User: The target is Peptidase S12 Pab87-related C-terminal domain-containing protein: MLPAATLERYAGRYHANRVGNIVVSIDGNHLKLVAGSFVATLYAESTTRFFAIERDIRFDFEIDDNGHPATLAIDENGVVSERALREK

The starting antibody Fv, numbered sequentially along each chain, is: VH: QVQLVQSGAEVKKPGASVKVSCKASGYTFTDYAINWMRQAPGQGLEWMGWINAVGDGTTYADKFQGRVTFTLDTSISTAYMELSRLRSDDTAVYYCARGLRPDLAGALAYWGQGTLVTVSS VL: DVVMTQSPLSLPVTLGQPASISCRSSQSLLYSSVFTSLHWYLQKPGQSPQLLIYLVSKRDSGVPDRFSGSGSGTDFTLKISRVEAEDVGVYYCMQSSWNRATFGQGTKLEIK

Modelled complex:
């Protein structure tokens, strides 16, 4: 379980060409991801890698050279299918 | 225990608008998208779009873009669908539905009872 | 847009016999089990539709095991191993993705 301050770093809006707009927010002790009709609670595997329960999908927050989350990689069945860029 | 209860039947004239409500109960309303469908008499199901409570969480099927608006009132757990510039071929039963799980919004496990909208002169 | 094409559109079946309904998508649905998948619904006369099968082959709670779904890519099948009187109605397939969904035209199953 990651601290709330750590989770808050990842909250924000992301955009990917296929999926469109992705909103990541804090919901209790977890991140919540909303992308179109897909809504999921995210659980931490590491400080940057998250998963949705009962799905073989991972969400990796990729940190830029300044230490900020810049992209969100969507890993389906072990393959990154898309990257979403963080919106300012 | 999950329940979607829709507003009653409506009769409208061409050119008017209609707003159908869908009141949800038995779950955390903001965790799930609400889908809207319609079915003209004797015809198949048609997906109109969906809405969720966050961000740009609304999508309209191309056929309805510009004529349909989805809204939510989260304080009363209610979704709305408004269709404008009605034509006679908009006569249909309109349904709201919720997905089986938040991450399976397209697996429509819970449906409202339907709302008949009749458009006639 | 993804077009879902069902066949047959009308399916008379003798009680107790098997039935099979085909659903074909205009584009492959293989790319993501999370983001794009195929579901089946039954609409009994006078009722709202009900979910039967989700994610190609998973039965919803309370759906009898005589219903099974299969397929991949563009070709999907719903099978009923032994048709019962309560199975009468219109069957719909539906693809869903992150931002869109499409129903097939429906298959009307009747007891002959």
């Amino acid at each position: 379980m990651l601290p709330a301050a750590t989770l808050e770093r990842y909250a924000g809006r992301y955009h990917a060409n296929r999926v469109g707009n992705i909103v990541v927010s804090i919901d209790g002790n977890h991140l919540k991801l909303v992308a179109g009709s897909f809504v999921a609670t995210l659980y931490a595997e590491s400080t940057t890698r998250f998963f949705a329960i009962e799905r073989d999908i991972r969400f990796d927050f990729e940190i830029d050279d300044n230490g900020h989350p810049a992209t969100l990689a969507i890993d389906e069945n072990g393959v990154v299918s898309e990257r979403a860029l963080r919106e300012k | 225990q999950v329940q979607l209860v829709q507003s009653g039947a409506e009769v409208k004239k061409p050119g008017a608008s209609v707003k159908v409500s869908c009141k949800a109960s038995g779950y955390t309303f903001t965790d799930y998208a609400i889908n809207w469908m319609r079915q003209a008499p004797g015809q198949g199901l048609e997906w109109m779009g969906w809405i969720n409570a966050v961000g740009d969480g609304t999508t309209y099927a191309d056929k309805f873009q510009g004529r349909v608006t989805f809204t939510l009132d989260t304080s009363i757990s209610t979704a709305y669908m408004e269709l404008s510039r009605l034509r006679s071929d908009d006569t249909a039963v309109y349904y709201c539905a919720r997905g089986l799980r938040p991450d399976l919004a397209g697996a429509l496990a819970y449906w409202g009872q339907g709302t008949l909208v009749t458009v006639s002169s | 847009d993804v077009v879902m094409t069902q066949s047959p559109l009308s399916l008379p079946v003798t009680l107790g016999q098997p039935a099979s309904i085909s659903c074909r998508s205009s584009q492959s649905l293989l790319y993501s089990s999370v983001f794009t998948s195929l579901h089946w619904y039954l609409q009994k006369p006078g009722q709202s539709p009900q979910l039967l099968i989700y994610l190609v082959s998973k039965r919803d709670s309370g759906v009898p095991d005589r219903f099974s779904g299969s397929g991949s890519g563009t070709d999907f099948t719903l099978k009923i191993s032994r048709v019962e009187a309560e199975d009468v109605g219109v069957y719909y397939c539906m693809q869903s993705s992150w931002n869109r969904a499409t129903f097939g035209q429906g298959t009307k199953l009747e007891i002959k």

Reply: All structures and binding effects discussed here are computed predictions, not measurements.

User: What does heavy W50->L + light N99->E do?

Reply: Heavy W50 rests on target G36 and S37, while light N99 has no steady contact. The variant is predicted to destabilize the complex. No reliable pose emerges, but leucine may cover that loop less well than a broad tryptophan ring.

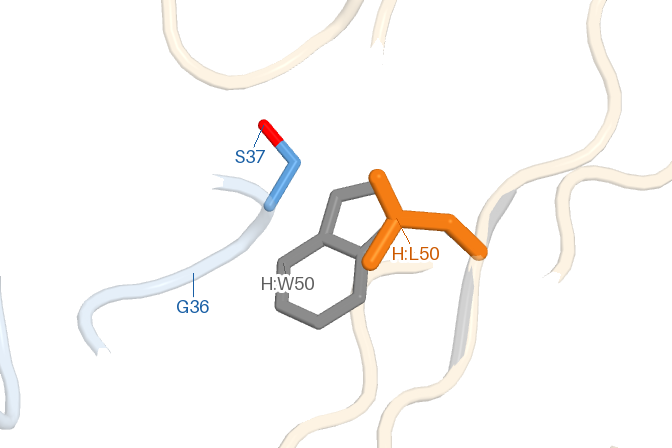
Heavy W50->L overlaid on the parent's pose near target G36 and S37, with the old side chain gray, the new orange and the target blue. Dashes in these pictures mark polar contacts in a single prediction; the text follows the consensus of the predictions, so the two can differ.

User: And heavy P102->E + heavy A105->R + light S32->R?

Reply: Heavy P102 packs against target V39 and pairs with its backbone, heavy A105 meets target S37, and light S32 grazes target E76. These changes are predicted to destabilize the complex. The new contacts are uncertain; long charged side chains may fit poorly where compact ones sit.

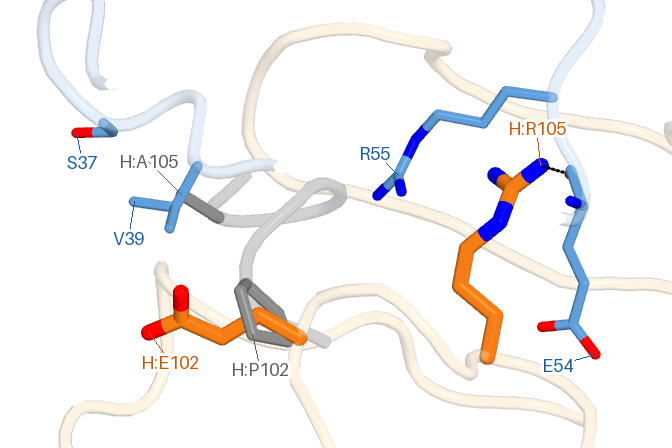
Heavy P102->E + heavy A105->R with target S37, V39, E54 and R55.

User: What about heavy A105->P + light V34->I?

Reply: Heavy A105, in CDR-H3, touches target S37. Light V34, in CDR-L1, lies against target R55 and I57, with a backbone hydrogen bond to R55. The pair is predicted to stabilize the complex greatly, and this variant becomes the parent.

Heavy P105 reaches target F38 as well as S37. Light I34 packs against target I57, I74 and E76 and adds a backbone hydrogen bond to E76. Elsewhere, heavy R101 gains packing on target E54, while heavy D31 loses its salt bridge to target K32. Proline may stiffen its loop, and isoleucine's extra carbon may fill the hydrophobic patch better, though their contributions cannot be separated.

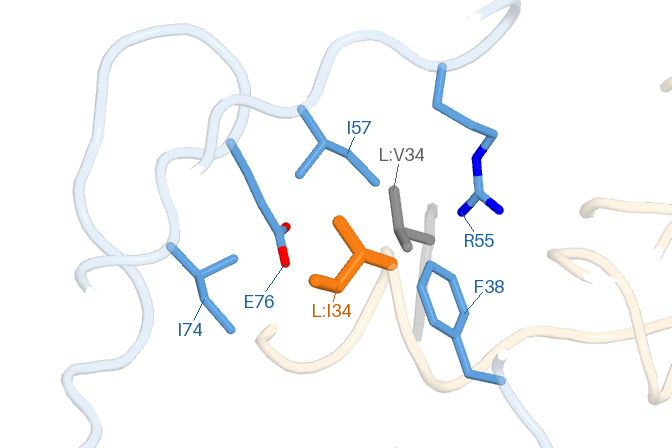
Light V34->I with target F38, R55, I57, I74 and E76.

User: How does heavy R101->K + heavy P105->Y + light I34->N fare?

Reply: Heavy R101 forms a salt bridge with target E54, heavy P105 touches target S37 and F38, and light I34 covers target I57 and I74. Strong destabilization is predicted, with no dependable pose. Asparagine probably suits the hydrophobic patch poorly, and tyrosine may be too bulky.

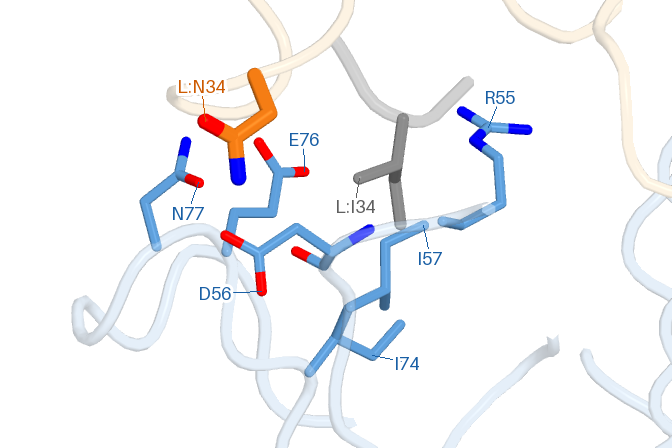
Light I34->N overlaid on the parent's pose near target I57, I74 and E76.

User: And heavy D103->G + heavy P105->Q + light Y31->A?

Reply: Heavy D103 contacts target F38, V39 and R55, heavy P105 meets target S37 and F38, and light Y31's backbone bonds to target R18. The variant is predicted to destabilize the complex sharply. Its pose is unresolved, but adding glycine while removing proline could loosen CDR-H3.

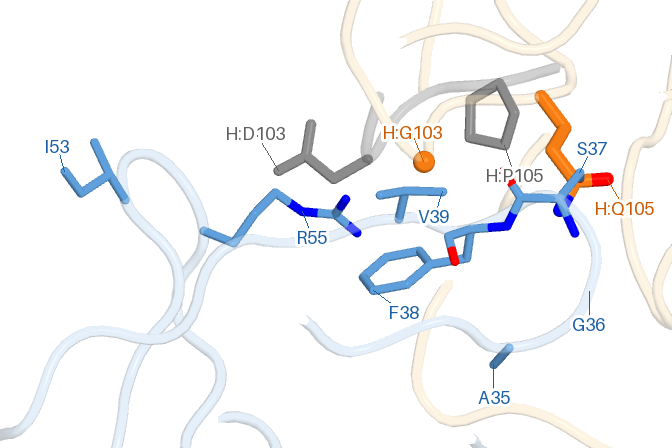
Heavy D103->G + heavy P105->Q overlaid near target S37, F38, V39 and R55.

User: What happens with light Y31->F + light I34->S?

Reply: Light Y31 bonds to target R18, and light I34 sits against target I57, I74 and E76. A large destabilization is predicted. No clear pose shows why, though serine is plausibly too small and polar to replace isoleucine. Losing the tyrosine hydroxyl may also matter.

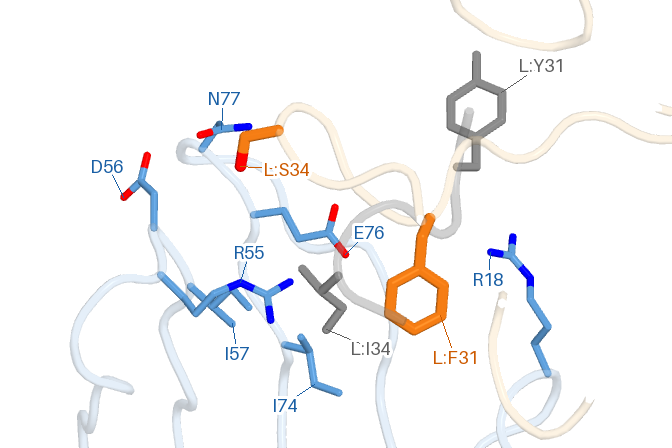
Light Y31->F + light I34->S overlaid near target R18, I57 and I74.

User: And light S32->W + light I34->K + light F35->M?

Reply: Light S32 brushes target R18, light I34 covers target I57 and I74, and light F35 contacts target V19, A35, F38 and I74. Together the changes are predicted to destabilize the complex severely. The geometry is uncertain, but a charge and a lost ring could both disrupt this hydrophobic cluster.

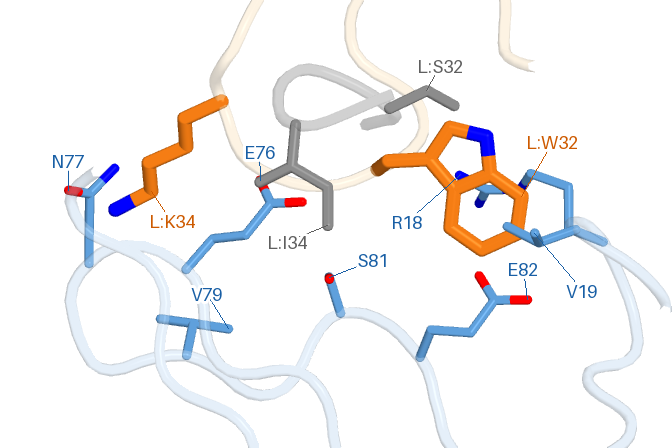
Light S32->W + light I34->K overlaid near target R18, V19 and E76.

User: What of heavy P105->L + light I34->P?

Reply: Heavy P105 lies on target S37 and F38, while light I34 supplies packing and backbone hydrogen bonds to target R55 and E76. The prediction is marked destabilization, without a trustworthy pose. Proline lacks a backbone NH and may distort CDR-L1, while leucine may crowd CDR-H3.

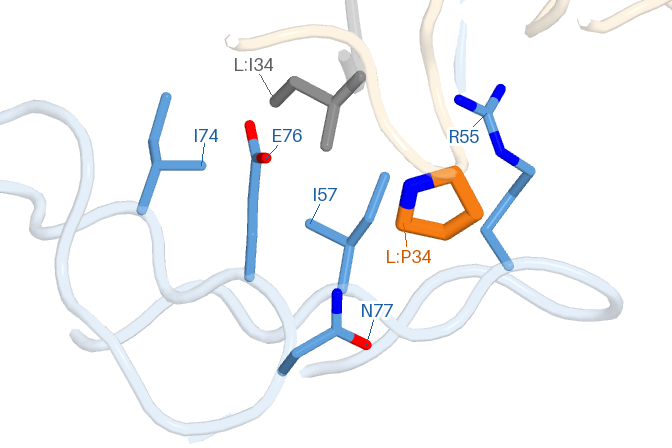
Light I34->P overlaid near target R55, I57, I74 and E76.

User: And heavy V54->R + light Y31->D?

Reply: Heavy V54 touches target V34, and light Y31 bonds to target R18. This pair is predicted to destabilize the complex greatly. New contacts cannot be assigned, but arginine seems a poor partner for valine, and aspartate gives up an aromatic surface.

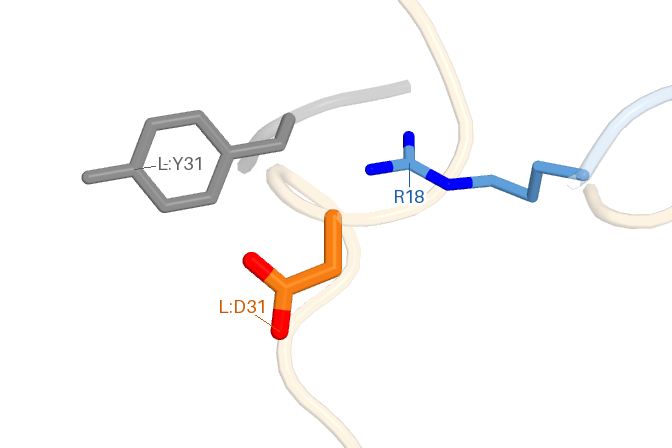
Light Y31->D overlaid near target R18.

User: What does heavy N52->L + heavy T58->K + light T36->I do?

Reply: Heavy N52, in CDR-H2, hydrogen-bonds to the backbone of target G36; neither threonine has a steady target contact. The variant is predicted to stabilize the complex strongly and becomes the parent.

Heavy L52 now packs against target V39, heavy K58 has no lasting contact, and light I36 just grazes target R18. Heavy D31 regains its salt bridge to target K32, light S32 bonds to target E76, and light I34 reaches target F38, although heavy R101 loses its packing on target E54. Leucine against valine is a plausible hydrophobic gain, but the other changes may help indirectly by settling the loops.

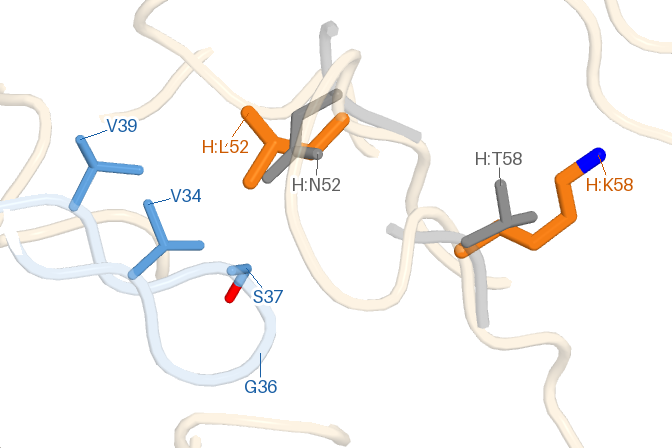
Heavy N52->L + heavy T58->K with target V34, G36, S37 and V39.

User: How about light Y31->N + light F35->N?

Reply: Light Y31 now leans on target R18, and light F35 on target V19, F38 and I74. The changes are predicted to destabilize the complex substantially. The pose shifts, leaving light N31 without a steady contact and light N35 skimming target R55. Light S32 and S33 lose hydrogen bonds to target E76, and heavy D103 loses its salt bridge to target R55. One or both rings probably hold CDR-L1 in place.

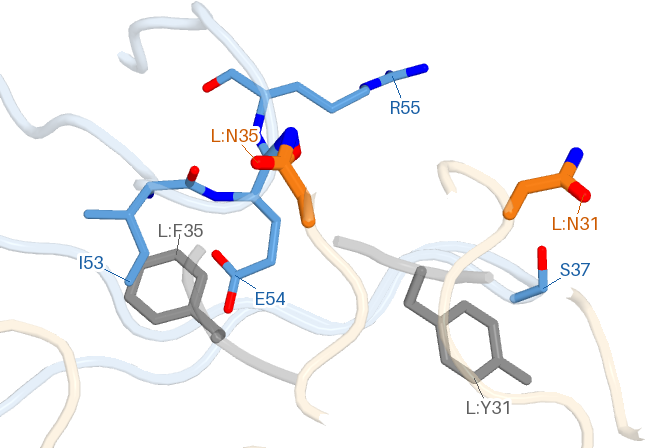
Light Y31->N + light F35->N near target S37, I53, E54 and R55, with the parent overlaid on the variant's pose.

User: And heavy A33->S + light S33->H + light S97->L?

Reply: Heavy A33 and light S97 lightly touch target S37, while light S33 bonds to target E76 through both backbone and side chain. This variant is predicted to destabilize the complex.

Heavy S33 still grazes target S37, light H33 trades the side-chain bond for packing, and light L97 has no steady contact. Heavy R101 gains packing on target E54, but light W98 loses its bonds to target S37 and heavy D103 its salt bridge. The added packing apparently cannot repay those polar contacts.

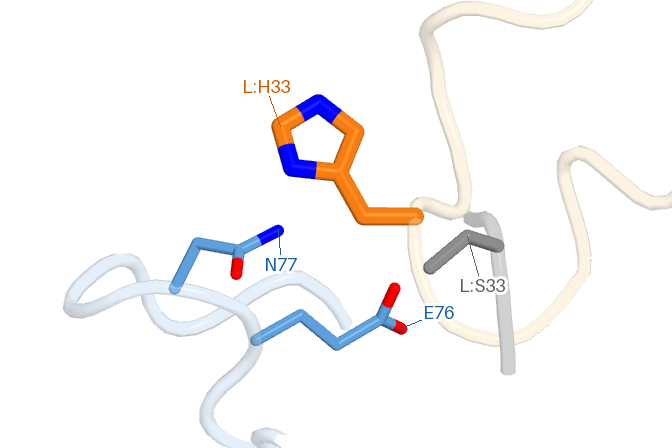
Light S33->H with target E76 and N77.

User: What about heavy D103->G + light S32->T?

Reply: Heavy D103 packs against target F38, pairs with target V39's backbone and forms a salt bridge with target R55. Light S32 bonds to target E76. Severe destabilization is predicted, and the pose is unclear. Threonine keeps a hydroxyl, so losing aspartate's charge and shape is the likelier cause.

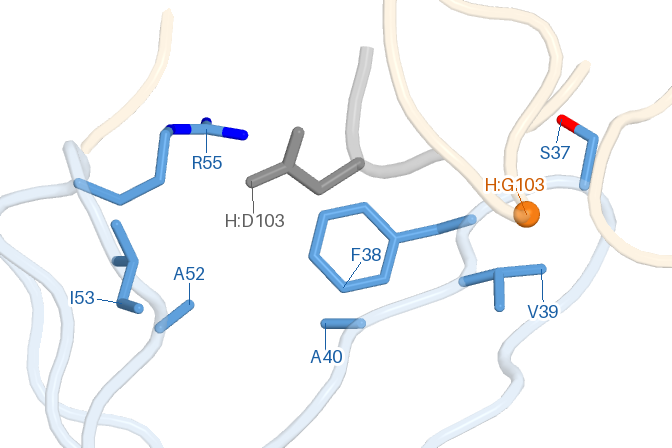
Heavy D103->G overlaid near target F38, V39 and R55.

User: And heavy W50->N + heavy D103->I + light F35->W?

Reply: Heavy W50 covers target G36 and S37, heavy D103 engages target F38, V39 and R55, and light F35 meets target V19, F38 and I74. The combination is predicted to destabilize the complex greatly. No firm pose results, but isoleucine cannot form the salt bridge, and tryptophan may overfill phenylalanine's space.

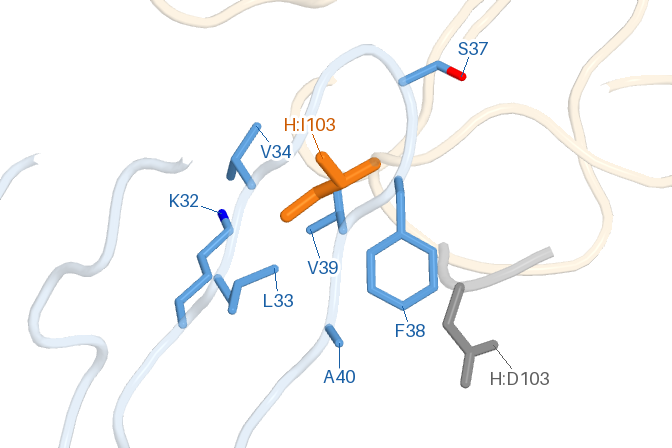
Heavy D103->I overlaid near target S37, F38 and V39.

User: How does heavy W50->Y + light F35->I fare?

Reply: Heavy W50 rests on target G36 and S37, and light F35 among target V19, F38 and I74. Strong destabilization is predicted, with the contacts unresolved. The replacements remain aromatic and hydrophobic respectively, suggesting that shape matters at one or both sites.

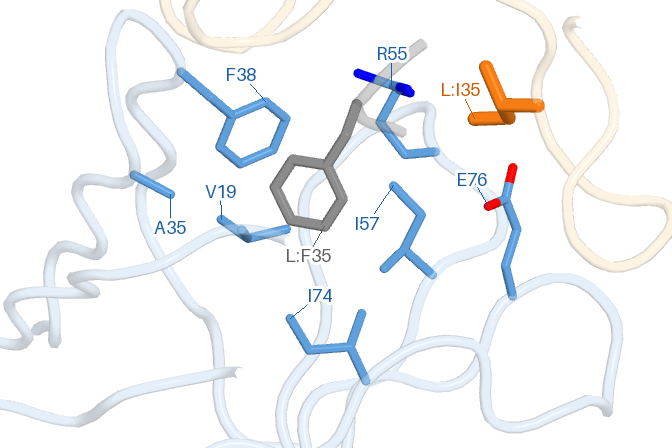
Light F35->I overlaid near target V19, F38 and I74.

User: And heavy R101->L + light S33->N?

Reply: Heavy R101 pairs with target E54, close to the like-charged target R55, and light S33 bonds to target E76. The variant is predicted to destabilize the complex markedly. Its pose is uncertain, but losing the salt bridge may outweigh any relief from repulsion, and asparagine may not reproduce serine's bonding geometry.

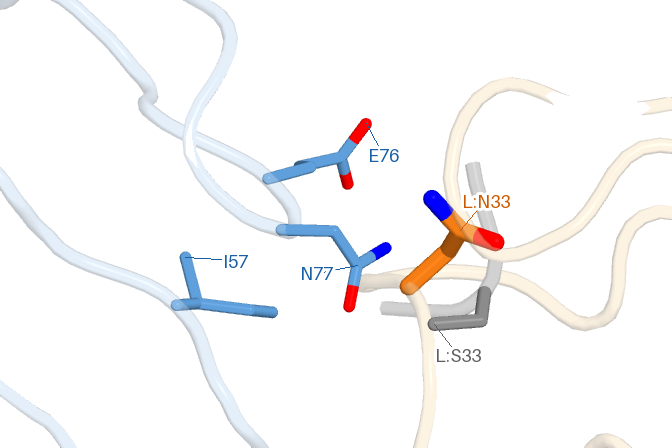
Light S33->N with target I57, E76 and N77.

User: What does heavy P102->I + light S32->R + light F35->I do?

Reply: Heavy P102 holds target V39, light S32 bonds to target E76, and light F35 contacts target V19, F38 and I74. A large destabilization is predicted. With no reliable pose, the contacts cannot explain it, though losing proline's rigidity or the aromatic ring could contribute.

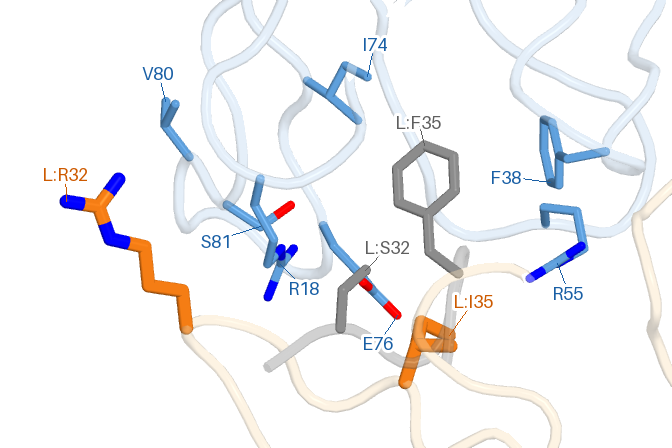
Light S32->R + light F35->I overlaid near target R18, F38, I74 and E76.

User: Which design is best overall?

Reply: It carries heavy N52->L + heavy T58->K + heavy A105->P + light V34->I + light T36->I, which together are predicted to stabilize the complex greatly relative to the start. Its interface is modelled with confidence, and its sequence is: VH: QVQLVQSGAEVKKPGASVKVSCKASGYTFTDYAINWMRQAPGQGLEWMGWILAVGDGKTYADKFQGRVTFTLDTSISTAYMELSRLRSDDTAVYYCARGLRPDLPGALAYWGQGTLVTVSS VL: DVVMTQSPLSLPVTLGQPASISCRSSQSLLYSSIFISLHWYLQKPGQSPQLLIYLVSKRDSGVPDRFSGSGSGTDFTLKISRVEAEDVGVYYCMQSSWNRATFGQGTKLEIK

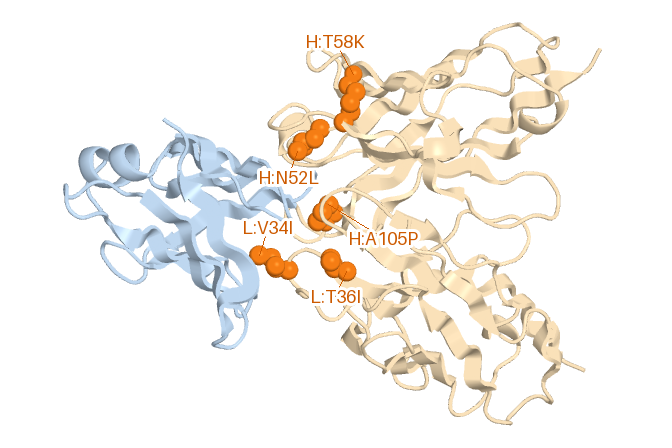
The final complex, with the target pale blue, the binder pale orange and the changed side chains as orange spheres.

User: What does this target want from a binder?

Reply: The predictions favor closely fitting nonpolar side chains around target F38. Light I34 covers target F38, I57 and F59, and light F35 sets a ring against target V19, F38 and I74. Along target G36 to V39, they favor a broad ring at heavy W50, leucine at heavy L52 and rigid prolines at heavy P102 and P105. Heavy P102 and D103 pair with target V39's backbone, as light W98 does with target S37's.

Around that core, they favor complementary charges: heavy D103 with target R55, heavy R101 with target E54 and heavy D31 with target K32. Small hydroxyl side chains at light S32 and S33 suit target E76, and the ring of light Y31 suits target R18.

They argue against polar residues or proline at light position 34, bulk at heavy position 105, and replacing the interface rings or heavy D103. Every variant combines changes, so these single-position preferences remain inferences.